The binder covers a largely hydrophobic patch of strands, edged by loops and helices, on a DUF4440 domain-containing protein from Gammaproteobacteria. It is a 69-residue minibinder that meets this surface with its first and third helices. All structures and binding effects here are computed, not measured.

Target: MKLNLKLFFLLTTIFISSCSDEKLSPEDEIKKYIESAKLAAENRSFSDLAELIDDNYRDQNKLDKKQLAKKAQAYFYLNQNIHLLTKINNITLQDDNNAFVVLHIAMAANIIADSNALTSLRAQVYKFELLLIKKDSWFLQQAKWQVATVKDML

Starting binder: DEDARRFIERNLPSALAAGRVRARRTRNPRFAARYRRRVRELEAARGTDGLLTALLEFLEDQRRIDAEN

The predicted pose of the binder on its target:
């Protein structure tokens, strides 16, 4: 009887601590979103990447969600390994449900047509400007990107 | 930073291996010497705060040397 009561109190205490750790700031939620996008790309997972893009996605290049995902799928087909280094430069919370993110990404990739890793490992750096919208979770509403340099990662 | 550490872990061995093979197989001795020098510089950066910078510069330089060779 007494042992069961002590175990019950221990379990209750654990739950209270867990509730206290459940709150992520909007900034931390967006950092987690960026990490999820990075992992989806590195795992070459079309379905995971697509889940992070808003159904109404549209960018300045007139790409919609389907077209953006098709480009990613073609890239995954051509590249055996994708390694990303990300640097978040700025997160601006426009309101509770909208954020603007500036980040740089260094992309190292091996070309799948050359199974000899000795010939194809190189990096390309991009600057990204992201508009994120929060519904049940964060989704990519628009992206702009441009080529950048290794110096910009430093 | 964890992202930088993972990037280094995934890319450093392959970068060094690629540089060493290029240095060994390139017929032009000037390019072979350039490949060897870049490998030595990247190896020397191990254990320093400059390793990420050295790796990224190595990958960019290797692309440039390959294009000239």

Each candidate makes replacements in the parent, the best binder so far, and is compared with it.

## Candidate 1

Q: Phenylalanine 31 and glutamine 62 both change to histidine. Phe31, in helix 2, has no lasting target contact; Gln62, in helix 3, grazes target Leu121. The claim is that this improves binding. Agree or disagree?

A: Disagree; predicted binding is far worse. Neither histidine holds a contact, and binder Asn11 loses its hydrogen bond to target His83, suggesting an indirect effect.

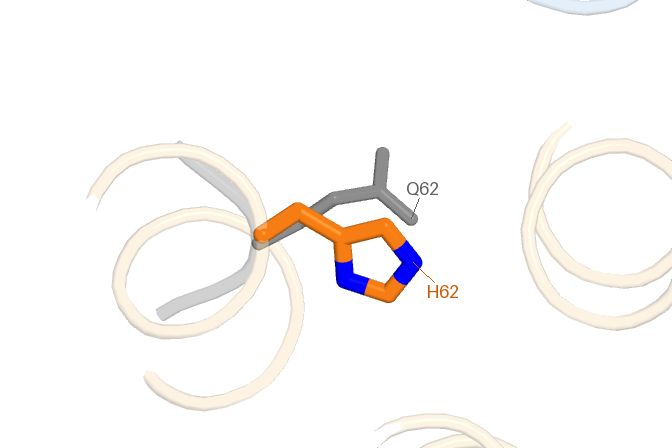
Glutamine 62 to histidine, overlaid on the new pose, with old in gray, new in orange and no target residue (otherwise blue) near enough to draw. Throughout, dashed lines are the polar contacts of just the one model drawn; some don't hold up in repeat predictions, and the text doesn't count them.

## Candidate 2

Q: Arginine 37 to serine, in helix 2, joins asparagine 69 to aspartate, at the tail. Neither original steadily touches the target. Is stronger binding predicted?

A: Yes, it appears stronger, and this becomes the parent. Neither new residue makes steady contact, but binder Asp66 gains a salt bridge to target Arg122, and binder Leu56 meets target Met153. Reduced positive charge may help indirectly.

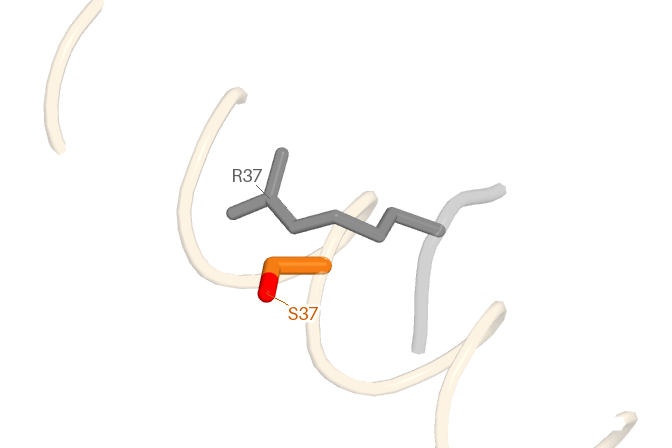
Arginine 37 to serine, with no target residue close enough to draw.

## Candidate 3

Q: Alanine 4, in helix 1, brushes target Leu85; glutamate 60, in helix 3, rests on target Val150. Would alanine 4 to arginine with glutamate 60 to glycine improve the parent?

A: No, it is a lateral change in predicted binding, so the parent stays. Arg4 lies against target Leu85 and hydrogen-bonds to the target's Met153 backbone. Gly60 gives up Val150, and helix 3 loses hydrogen bonds to the target, perhaps cancelling the gain.

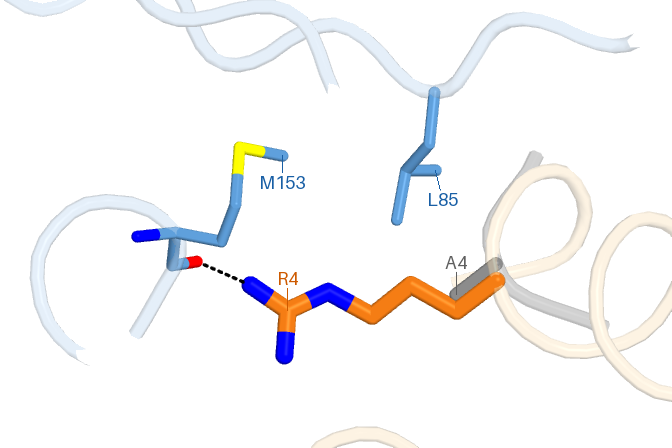
Alanine 4 to arginine, beside target Leu85 and Met153.

## Candidate 4

Q: Asparagine 11, in helix 1, touches target Leu121; glutamate 57, in helix 3, touches target Val150. With asparagine 11 to leucine and glutamate 57 to lysine, is the binder less sticky?

A: Yes, it is predicted to be less sticky. Leu11 adds target His83 and Ala108 to its contacts, while Lys57 only skims Val150. That looser fit or the reversed charge may outweigh the added packing.

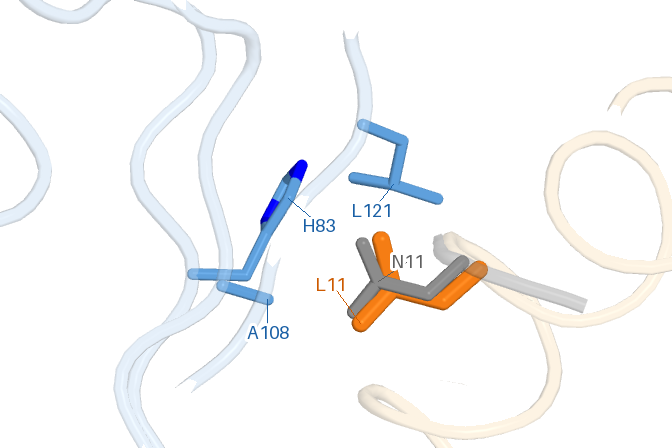
Asparagine 11 to leucine, with target His83, Ala108 and Leu121.

## Candidate 5

Q: Arginine 22, in helix 1, hydrogen-bonds to the target's Thr119 backbone and sits near target Arg122, the salt-bridge partner of binder Asp66. What is the likely effect of arginine 22 to glutamine with aspartate 66 to serine?

A: A predicted gain, and both replacements carry forward. Gln22 still touches Thr119 without that bond, Ser66 hydrogen-bonds to Arg122, and binder Arg63 settles against it too. Removing repulsion between the arginines at binder position 22 and target position 122 may more than repay the lost salt bridge.

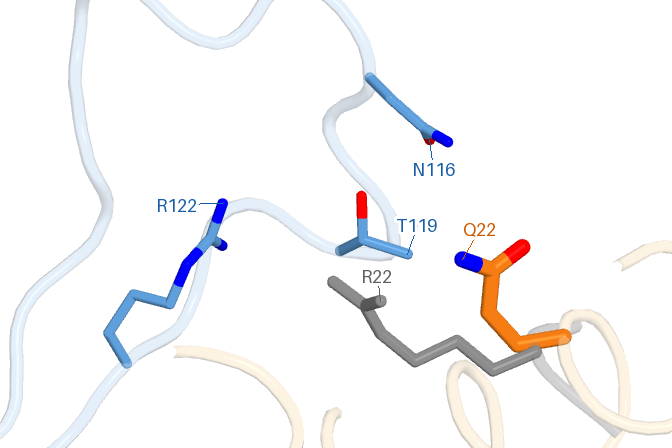
Arginine 22 to glutamine, near target Asn116, Thr119 and Arg122.

## Candidate 6

Q: Alanine 4 now rests on target Leu85, and leucine 59, in helix 3, on target Leu121 and Ala123. Does binding survive changing both to glutamate?

A: No, predicted binding weakens sharply, and no reliable bound arrangement emerges. Placing charges against nonpolar side chains probably costs them water without supplying a partner.

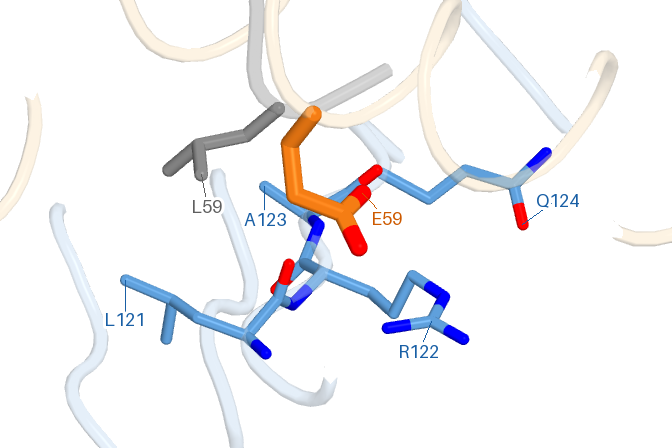
Leucine 59 to glutamate, laid onto the parent's pose near target Leu121 and Ala123.

## Candidate 7

Q: Arginine 10, in helix 1, leans on target His83; glutamine 62 touches target Thr119 and hydrogen-bonds to the target's Leu121 backbone. The claim is that arginine 10 to glutamine with glutamine 62 to lysine binds better. Agree or disagree?

A: Disagree; modelled binding is much worse. Gln10 keeps His83, and Lys62 bonds to the backbone at both Thr119 and Leu121. However, it brings positive charge near target Arg122, a plausible penalty.

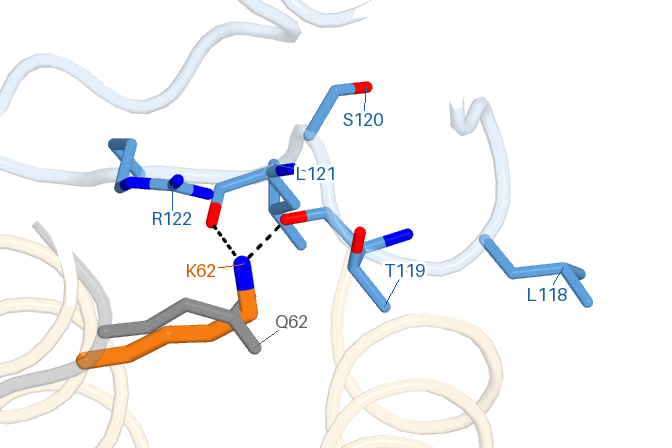
Glutamine 62 to lysine, beside target Thr119, Leu121 and Arg122.

## Candidate 8

Q: Aspartate 3, in helix 1, lies near the like-charged target Glu35; glutamine 22 touches target Thr119. Is aspartate 3 to serine with glutamine 22 to glutamate predicted to bind more strongly?

A: No, far more weakly in the prediction. Ser3 hydrogen-bonds to target Lys38, and Glu22 to Thr119. Yet binder Ala4 and Leu56 lose hydrophobic contacts, which may matter more.

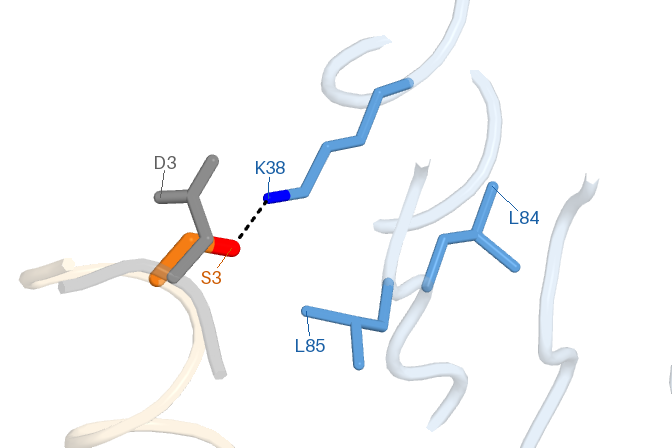
Aspartate 3 to serine, with target Lys38, Leu84 and Leu85.

## Candidate 9

Q: Asparagine 11 meets target Leu121, and leucine 52, in helix 3, meets target Leu85. Would asparagine 11 to lysine with leucine 52 to methionine improve the parent?

A: No, it is a large predicted setback, leaving the binder's placement uncertain. Lysine may suit its nonpolar neighbor poorly, and flexible methionine may pack less snugly.

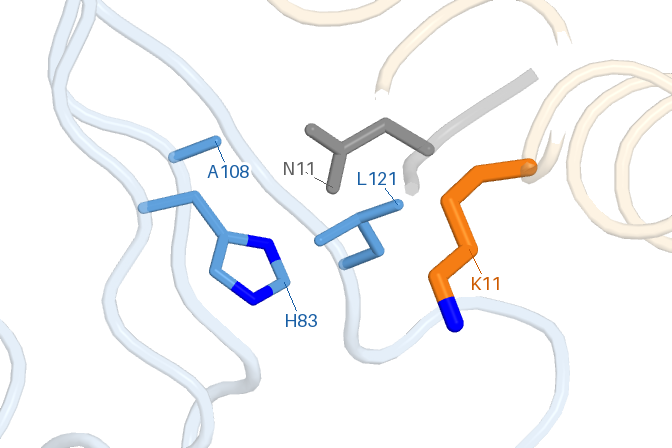
Asparagine 11 to lysine, laid onto the parent's pose near target His83, Ala108 and Leu121.

## Candidate 10

Q: Phenylalanine 7, in helix 1, nestles among target His83, Leu84, Leu85 and Ala108; arginine 10 shares His83. With phenylalanine 7 to serine and arginine 10 to leucine, is the binder less sticky?

A: Yes, it is modelled as less sticky, and it sits differently. Ser7 hydrogen-bonds to the target's Ile88 backbone, and Leu10 meets target Lys31. Losing the ring plausibly removes an anchor.

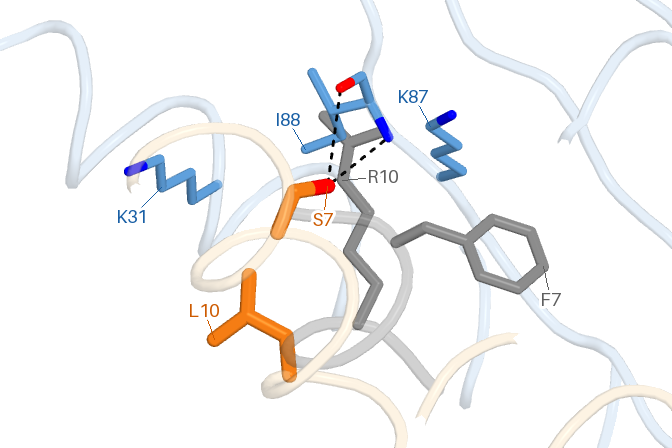
Phenylalanine 7 to serine and arginine 10 to leucine, with the parent overlaid on the new pose near target Lys31, Lys87 and Ile88.

## Candidate 11

Q: Glutamate 57 touches target Val150, while glutamine 62 engages target Thr119 and Leu121. What is the likely effect of glutamate 57 to arginine with glutamine 62 to histidine?

A: A large predicted loss, with no trustworthy structure to explain it. Histidine may be unable to reproduce glutamine's backbone hydrogen bond, though the charge reversal could also contribute.

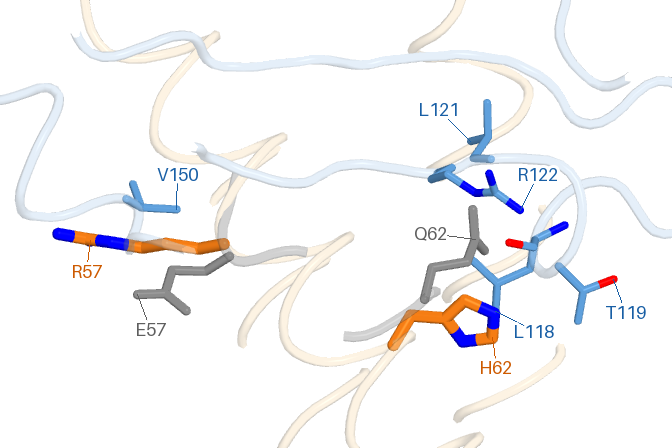
Glutamine 62 to histidine and glutamate 57 to arginine, with target Thr119, Leu121 and Val150.

## Candidate 12

Q: Leucine 59 covers target Leu121 and Ala123; serine 66 hydrogen-bonds to target Arg122. Does binding survive leucine 59 to valine with serine 66 to asparagine intact?

A: No, computed binding weakens greatly, and the binder cannot be placed reliably. Valine is hydrophobic but may be too short, and it favors helices less than leucine does.

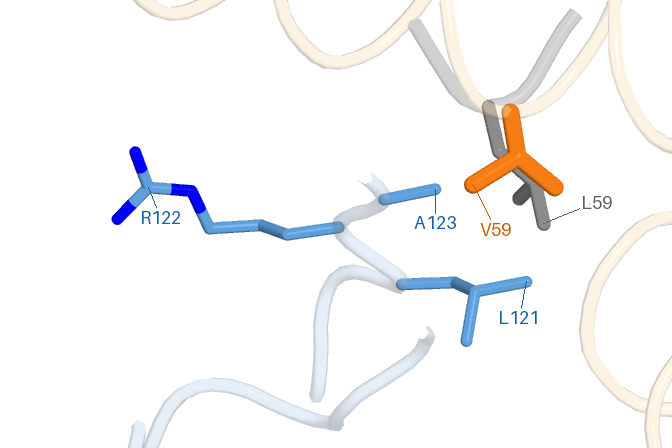
Leucine 59 to valine, with target Leu121, Arg122 and Ala123.

## Candidate 13

Q: Phenylalanine 7 and leucine 52 both press on target Leu85. The claim is that phenylalanine 7 to tyrosine with leucine 52 to threonine binds better. Agree or disagree?

A: Disagree; predicted binding is far worse, with no convincing complex. Both replacements bring hydroxyl groups to a hydrophobic patch, where they may lack partners.

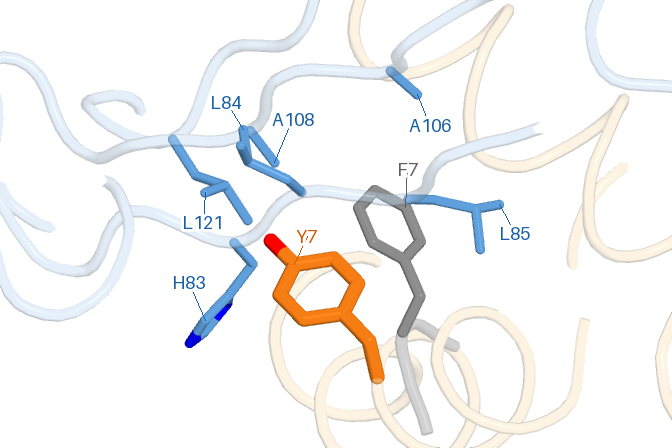
Phenylalanine 7 to tyrosine, laid onto the parent's pose near target His83, Leu85 and Ala108.

## Candidate 14

Q: Phenylalanine 7 covers the patch around target Leu85; arginine 63, in helix 3, lies along target Arg122 and Gln124. Is changing both to alanine predicted to strengthen binding?

A: No, binding is expected to be much weaker, and the docking is uncertain. Alanine's lone methyl probably cannot replace either large contact surface.

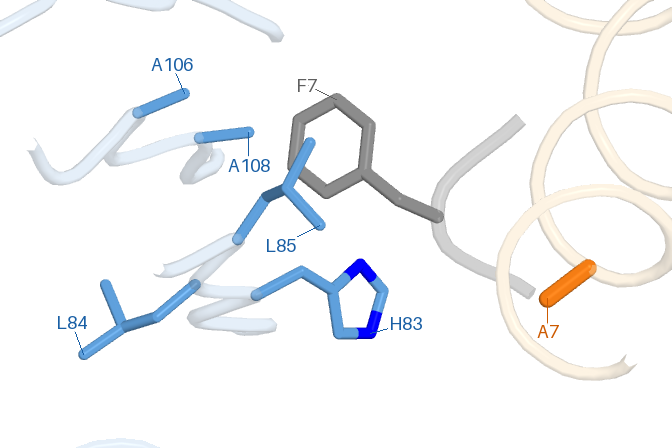
Phenylalanine 7 to alanine, laid onto the parent's pose near target His83, Leu85 and Ala108.

## Candidate 15

Q: In helix 1, aspartate 3 sits near target Glu35, and alanine 18 grazes target Leu118. Would aspartate 3 to serine with alanine 18 to proline improve the parent?

A: No, it is a major predicted setback. Ser3 and Pro18 only brush target Leu85 and Thr119, respectively. Proline may distort the helix, but both Ser3 candidates loosen binder Ala4 from Leu85, so serine is also suspect.

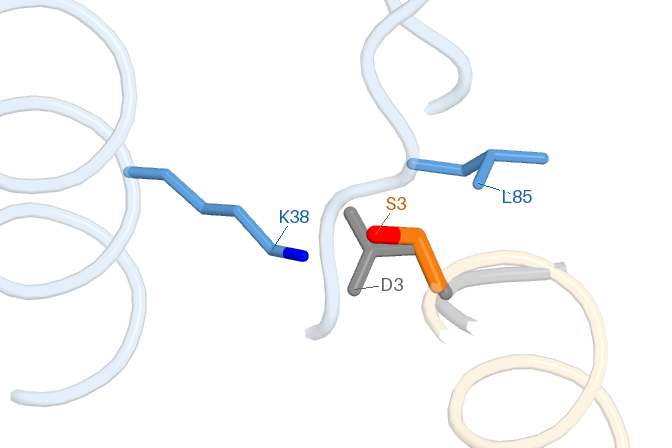
Aspartate 3 to serine, beside target Lys38 and Leu85.

## Candidate 16

Q: Leucine 59 rests on target Leu121 and Ala123, and glutamine 62 bonds to that Leu121's backbone. With leucine 59 to phenylalanine and glutamine 62 to leucine, is the binder less sticky?

A: Yes, it is predicted to be far less sticky. Phe59 keeps the same partners, but Leu62 holds no lasting contact. The missing hydrogen bond or the bulkier ring could be responsible.

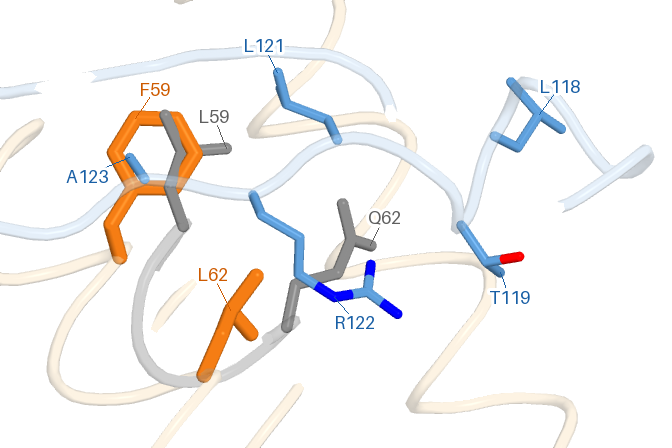
Leucine 59 to phenylalanine and glutamine 62 to leucine, with target Thr119, Leu121 and Ala123.

## What the target wants

Candidate 5 is the best overall, predicted to bind far better than the start. It carries arginine 22 to glutamine, arginine 37 to serine, aspartate 66 to serine and asparagine 69 to aspartate.

Final binder: DEDARRFIERNLPSALAAGRVQARRTRNPRFAARYRSRVRELEAARGTDGLLTALLEFLEDQRRISAED

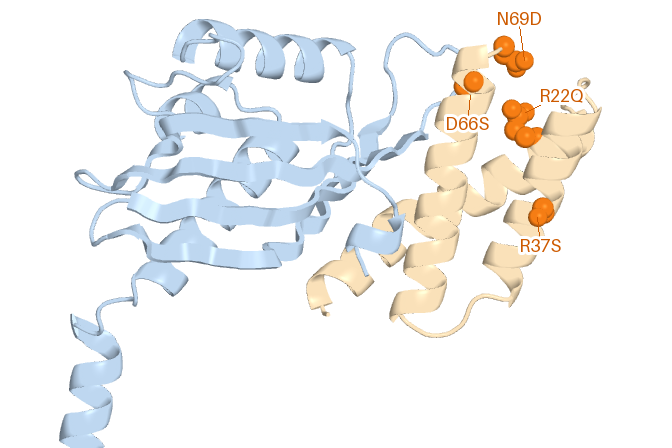
The final complex, with the target pale blue, the binder pale orange and replaced side chains as orange spheres.

Because replacements come in pairs, individual roles remain inferences. The predictions favor a hydrophobic center: binder Phe7 and Leu52 on target Leu85, binder Leu56 on target Ala106, Val150 and Met153, and binder Leu59 on target Leu121 and Ala123. Around it, they favor neutral polar side chains on the binder: Asn11, Gln22, Gln62 bonding to the target backbone, and Ser66 bonding to target Arg122.

They disfavor shrinking or adding polarity to binder Phe7, and exchanging binder Leu52 or Leu59, even for other hydrophobic residues. They also argue against positive charge at binder positions 22 and 62, near target Arg122, although binder Arg63 is accommodated there. Above all, they favor preserving the central packing over collecting extra hydrogen bonds at the rim.